Biochemist: The target is the FKBP-type PPIase domain of trigger factor from Hyphomonas neptunium: GDAVIVDFVGKIDGEAFEGGTAEQQSVVLGANRFIPGFEEQLLGVKAGEEKELNVSFPEDYPAANLAGKAAVFETKIHEVRAPQTP

The starting design is a 64-residue minibinder: STRSMLARIIITAYMDKKEGVREIKRLKRVLRRKLRAAPSEETKKMLAILDELQTAYEAMIAAQ

Where do they meet?

Structural biologist: The binder's first helix lies against a hydrophobic patch formed by target F8, F34, F38, F57 and F73. Its third helix reaches the target loops carrying E18, P62 and A63. These structures and all the binding outcomes are computed, with no measurements behind them.

Biochemist: Take I11R with E52L. In helix 1, binder I11 sits against target F8, F34, F38 and F73, with a backbone hydrogen bond to I35. Binder E52, in helix 3, has no consistent partner. Is predicted binding stronger or weaker?

Structural biologist: Much weaker, and the variant cannot be placed reliably on the target. Burying a charge among aromatic rings is plausibly costly, but this pair cannot tell us which substitution is responsible. The start remains the running best.

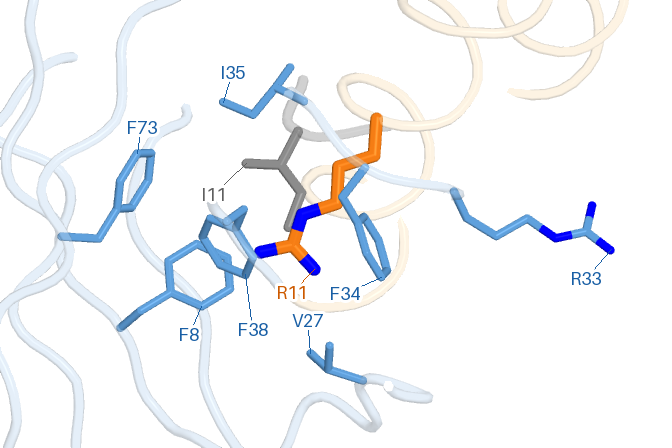
I11R overlaid on the earlier pose, with the old side chain gray, the new one orange, and target residues including F8, F34, F38 and F73 blue. In every panel, a dashed line is a polar contact in that particular model; the text follows the consensus of the predictions, so the two can differ.

Biochemist: Binder S4, early in helix 1, touches target A22 and hydrogen-bonds to the E23 backbone. If we make S4D, do we lose affinity?

Structural biologist: No, predicted affinity rises, and S4D joins the running best. Aspartate keeps the same contacts, so they don't explain the gain. Elsewhere, binder T12 picks up target R33 and F34, and binder Y14 picks up P58, while binder R3, A13 and L53 lose contacts. The binder may settle a little differently.

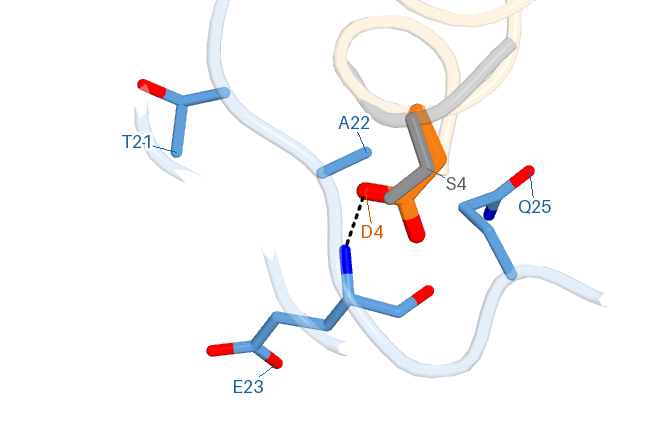
S4D beside target T21, A22, E23 and Q25.

Biochemist: Would you expect D4V, replacing that aspartate against target A22 and E23, to loosen the hold?

Structural biologist: No, the modelled hold is about the same. Valine still touches A22 but gives up the hydrogen bond, suggesting that neither that bond nor the charge is essential. D4 stays.

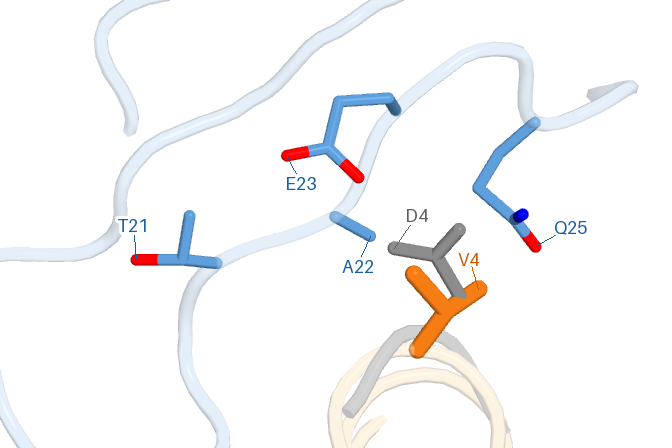
D4V next to target A22 and E23.

Biochemist: Now E52L alone. In the running best, binder E52 only grazes target P62, A63 and A64. Does leucine strengthen or weaken the complex?

Structural biologist: It greatly weakens the predicted complex, leaving no dependable pose. Such light contacts hardly explain this, though glutamate may suit a partly exposed edge. Since E52L is so damaging alone, the earlier pair says little about I11R.

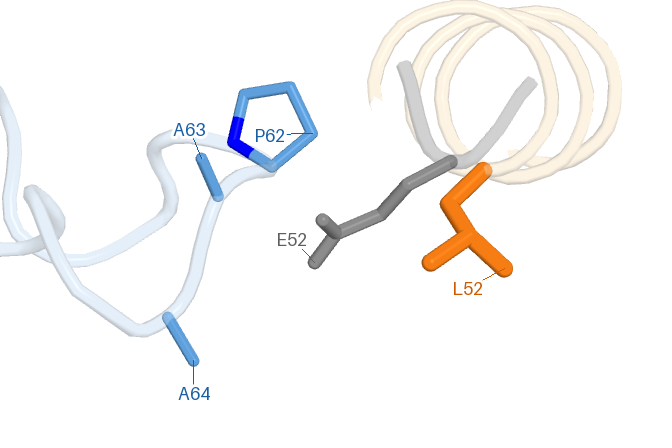
E52L superimposed on the earlier pose, near target P62, A63 and A64.

Biochemist: If the binder carried E52F, putting a ring where glutamate skims that loop, would binding get stronger?

Structural biologist: No, it is predicted to weaken sharply, again without a convincing placement. Both hydrophobic replacements fail, which suggests that polarity or charge matters here. E52 is retained.

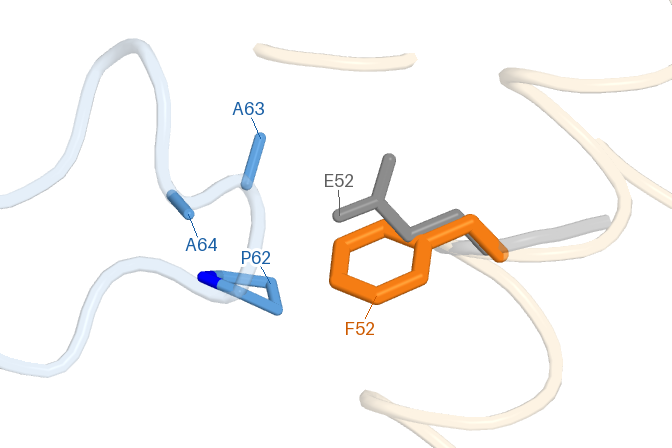
E52F laid onto the earlier pose beside target P62, A63 and A64.

Biochemist: Binder R8, in helix 1, lies against target F34 and hydrogen-bonds to Q25 and the S26 backbone. Pick the word for the R8K variant's binding: stronger or weaker?

Structural biologist: Weaker, by prediction, so R8 stays. Lysine keeps the charge and the F34 contact but no longer engages Q25 or S26. Positive charge alone apparently cannot replace arginine's reach to that strand.

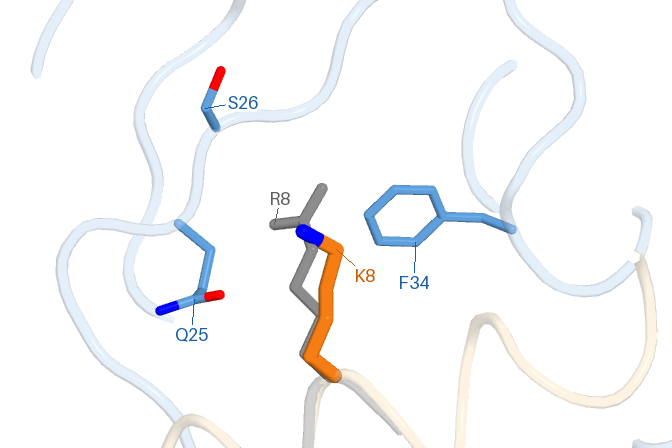
R8K with target Q25, S26 and F34.

Biochemist: Binder I11 occupies the aromatic patch, and binder Y57, in helix 3, rests on target P62. If we make I11M and Y57H, do we lose affinity?

Structural biologist: Yes, computed affinity falls, and neither is kept. Methionine retains isoleucine's partners and adds packing against target I35 and F57, while histidine still meets P62. Binder L53 loses P62, although binder M60 gains it. Methionine's flexibility or histidine's smaller ring could be the cost, but their effects aren't separated.

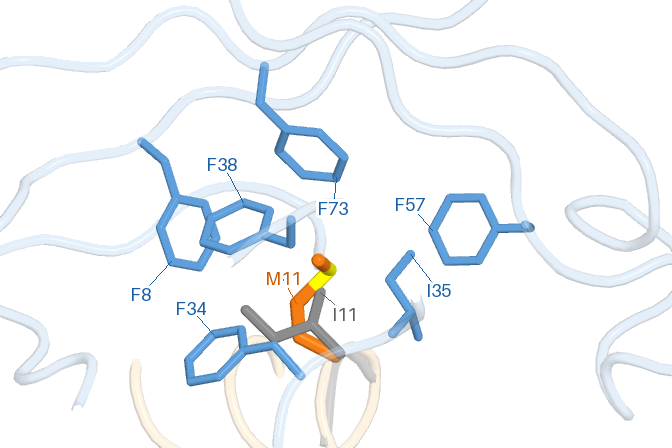
I11M among target F8, F34, I35, F38, F57 and F73.

Biochemist: Back to binder D4, with its contact to target A22 and bond to E23. Would D4I loosen the hold?

Structural biologist: No, the predicted hold is essentially unchanged, and D4 remains. Isoleucine only brushes target A22, E23 and Q25, so close contact here seems dispensable.

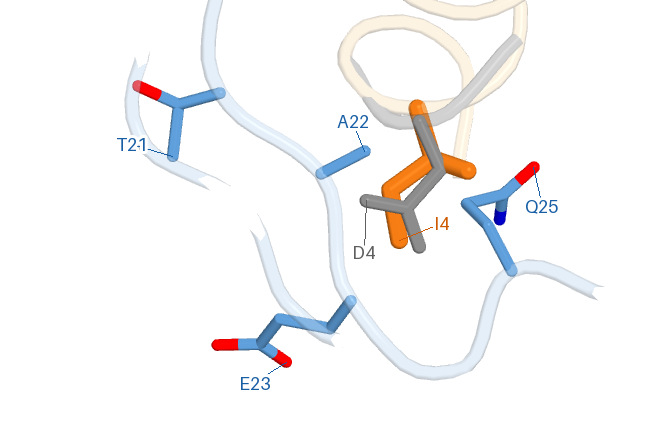
D4I near target A22, E23 and Q25.

Biochemist: Binder A7, in helix 1, sits against target F8. Does A7E strengthen or weaken the complex?

Structural biologist: It weakens the modelled complex severely, and no trustworthy pose emerges. Alanine probably lets the helix lie close to the target, where glutamate would crowd the surface and bury a charge. A7 stays.

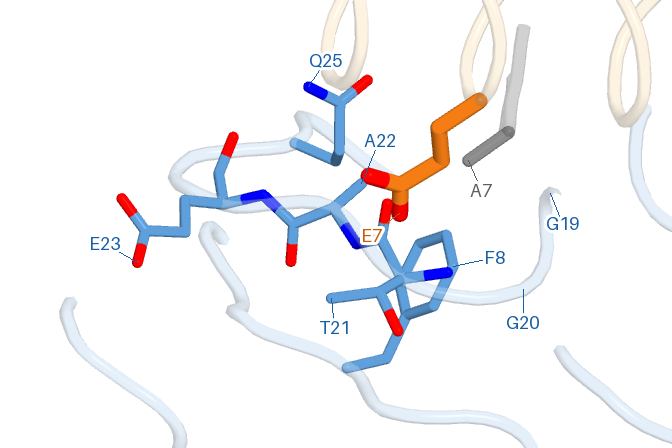
A7E overlaid on the earlier pose, with target F8, G19, A22 and E23.

Biochemist: If the binder carried I11L, reshaping the side chain against target F8, F34, F38 and F73, would binding get stronger?

Structural biologist: Yes, predicted binding strengthens, and I11L joins S4D in the running best. Leucine keeps those partners and the backbone bond to target I35, and adds packing against I35 and F57. Moving the branch farther from the backbone may fit the pocket better. Methionine reaches the same residues, so the contact list alone is no guarantee.

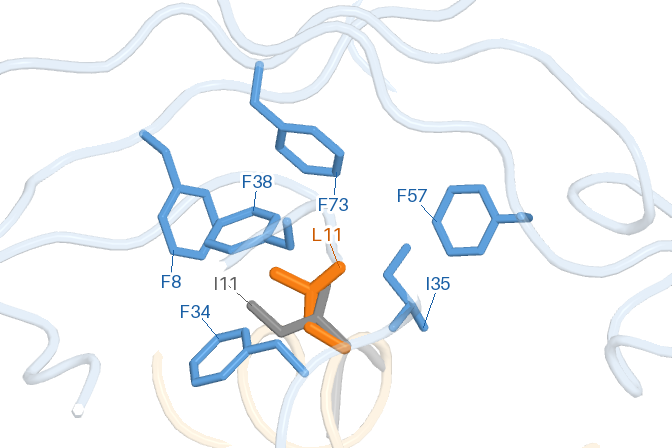
I11L surrounded by target F8, F34, I35, F38, F57 and F73.

Biochemist: Binder A56, in helix 3, touches target P62. Is the A56I variant's binding stronger or weaker?

Structural biologist: Neither; it is predicted to be about equal, and alanine stays. Isoleucine meets the same proline and finds no new partner, so the bulk seems to add little.

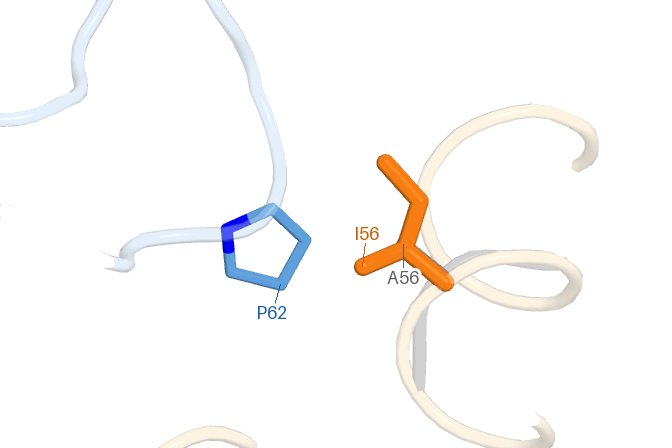
A56I beside target P62.

Biochemist: Binder T12, in helix 1, leans on target R33 and F34. Does T12M cost affinity?

Structural biologist: No, computed affinity is kept, though without a gain to carry forward. Methionine lies against the same residues, suggesting that threonine already covers the useful surface.

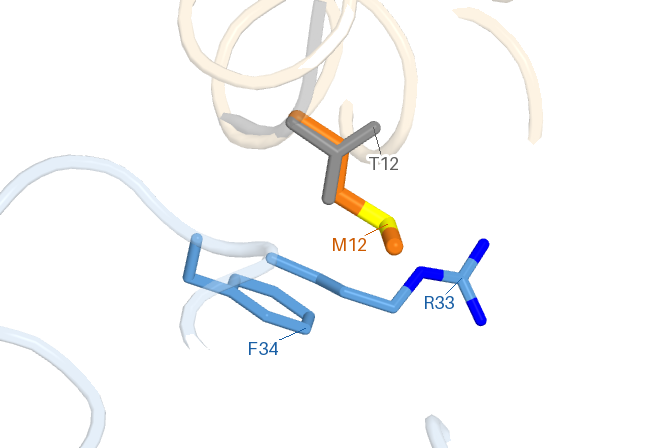
T12M with target R33 and F34.

Biochemist: Binder Y14, also in helix 1, nestles against target P58, D60 and Y61 and hydrogen-bonds to D60. Would you expect Y14I to loosen the hold?

Structural biologist: Yes, the predicted hold loosens drastically, with no reliable bound arrangement. Isoleucine lacks both the broad ring and the hydroxyl, so it probably cannot span that loop. Which feature matters more is unresolved, and Y14 stays.

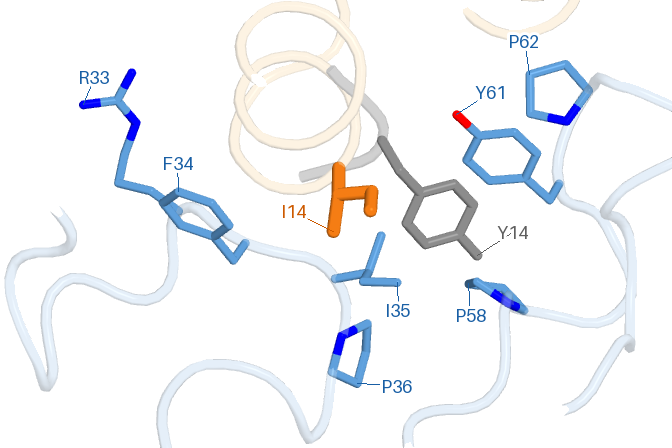
Y14I superimposed on the earlier pose, near target P36, P58, Y61 and P62.

Biochemist: Next, D4T with M15Q. Binder D4 meets target A22 and E23, while binder M15, farther along helix 1, touches target R33, F34 and P36. Does the pair strengthen or weaken the complex?

Structural biologist: Neither, in the prediction, so the running best stands. Threonine reproduces aspartate's contacts. Glutamine keeps R33, loses P36 and hydrogen-bonds to target N32 and the F34 backbone, perhaps trading packing for polar bonds of similar value.

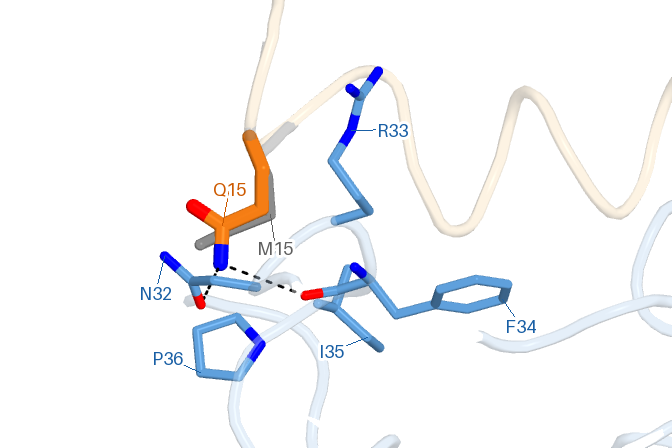
M15Q alongside target N32, R33, F34 and P36.

Biochemist: Binder R8 engages target Q25, S26 and F34, and binder L53, in helix 3, touches target P62. With R8I and L53I, would binding get stronger?

Structural biologist: No, modelled binding stays about the same, and neither is adopted. Binder I8 loses the hydrogen bonds but rests against Q25 and F34, while binder I53 reaches target A63 as well as P62. New packing at either position may offset the lost bonds.

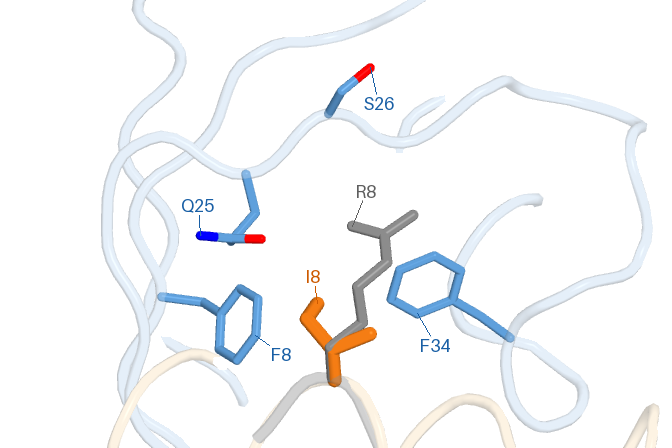
R8I near target F8, Q25, S26 and F34.

Biochemist: Consider K45R with A56G, both in helix 3. Binder K45 has no lasting target contact, and binder A56 touches target P62. Stronger or weaker?

Structural biologist: Stronger, as predicted here, and both enter the running best. Arginine lies against target E18 and forms a salt bridge with it, while glycine scarcely reaches P62. Binder E52 now touches target A63 and hydrogen-bonds to the A64 backbone, and binder L53 gains target Y61. The salt bridge may help, and glycine may let the helix settle closer, but neither substitution can be credited alone.

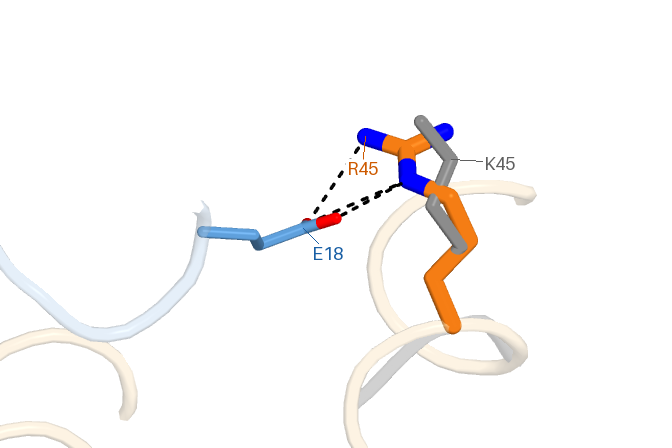
K45R beside target E18.

Biochemist: Binder R8 still bonds to target Q25 and S26 and touches F34. If we make R8M, do we lose affinity?

Structural biologist: No, predicted affinity holds level, and R8 remains. Methionine lies against Q25 and F34 without the hydrogen bonds. Arginine, isoleucine and methionine all engage Q25, whereas lysine doesn't, so reaching it by either bonding or packing may be what counts.

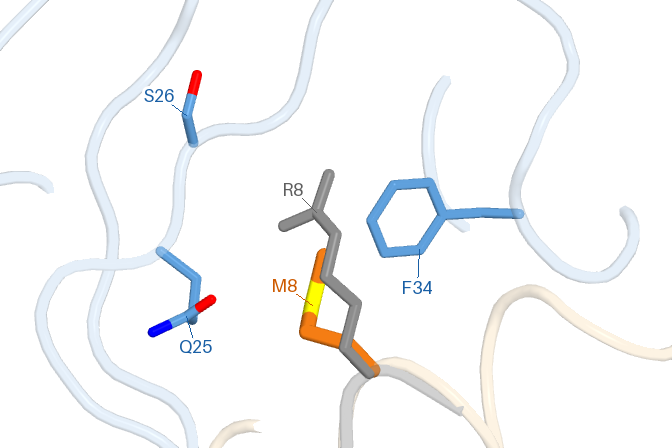
R8M with target Q25, S26 and F34.

Biochemist: Binder M46, in helix 3, has no regular partner on the target. Would M46Q loosen the hold?

Structural biologist: No, the computed hold hardly changes, and M46 stays. Glutamine only skims target E18, so this position seems peripheral. Binder R45 loses its packing against E18 but keeps the salt bridge.

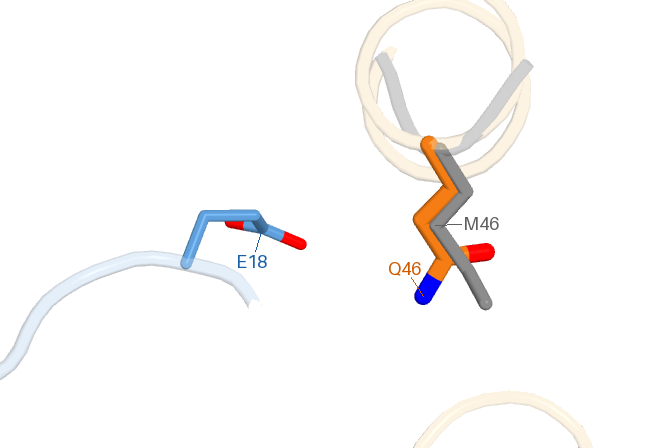
M46Q near target E18.

Biochemist: Binder M15 now touches target R33, F34, I35 and P36. Does M15Q on its own strengthen or weaken the complex?

Structural biologist: It is predicted to do neither, so methionine remains. Glutamine rests against R33 and F34 and again hydrogen-bonds to target N32 and the F34 backbone. Those bonds plausibly make up for the lost I35 and P36 contacts.

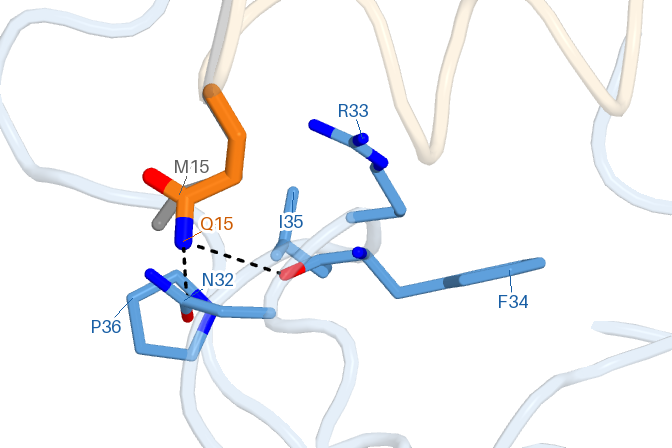
M15Q beside target N32, R33, F34, I35 and P36.

Biochemist: Which design is best overall?

Structural biologist: The one carrying S4D, I11L, K45R and A56G. It has a confidently modelled interface and is predicted to bind far better than the start: STRDMLARIILTAYMDKKEGVREIKRLKRVLRRKLRAAPSEETKRMLAILDELQTGYEAMIAAQ

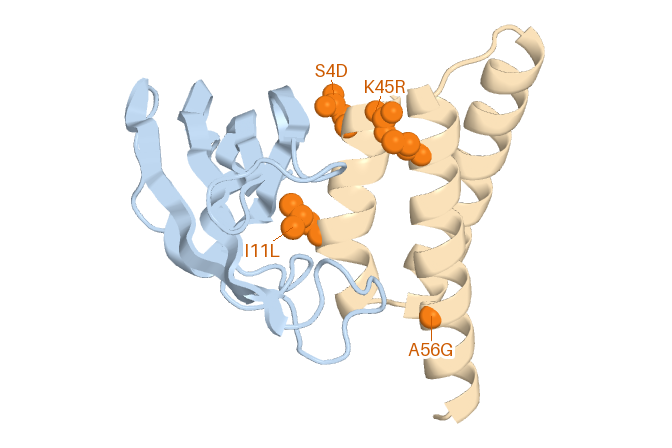
The final complex, with the target pale blue, the binder pale orange and the side chains that differ from the start as orange spheres.

Biochemist: So what does this target want from a binder?

Structural biologist: On helix 1, the predictions favor leucine at binder position 11 in the aromatic pocket, a small alanine at 7 against target F8, and tyrosine at 14 against the target's P58 to Y61 loop. Binder position 8 does best reaching both target Q25 and F34, as arginine or methionine does. At binder position 4, aspartate beats serine, but valine and isoleucine serve about as well as aspartate. Positions 12 and 15 also allow some choice.

On helix 3, they favor glutamate at 52 beside target A63 and A64, and arginine at 45 facing target E18, paired with glycine at 56. They argue against glutamate at binder position 7, lysine at 8, isoleucine at 14, and leucine or phenylalanine at 52, even where that position seems hardly to touch the target.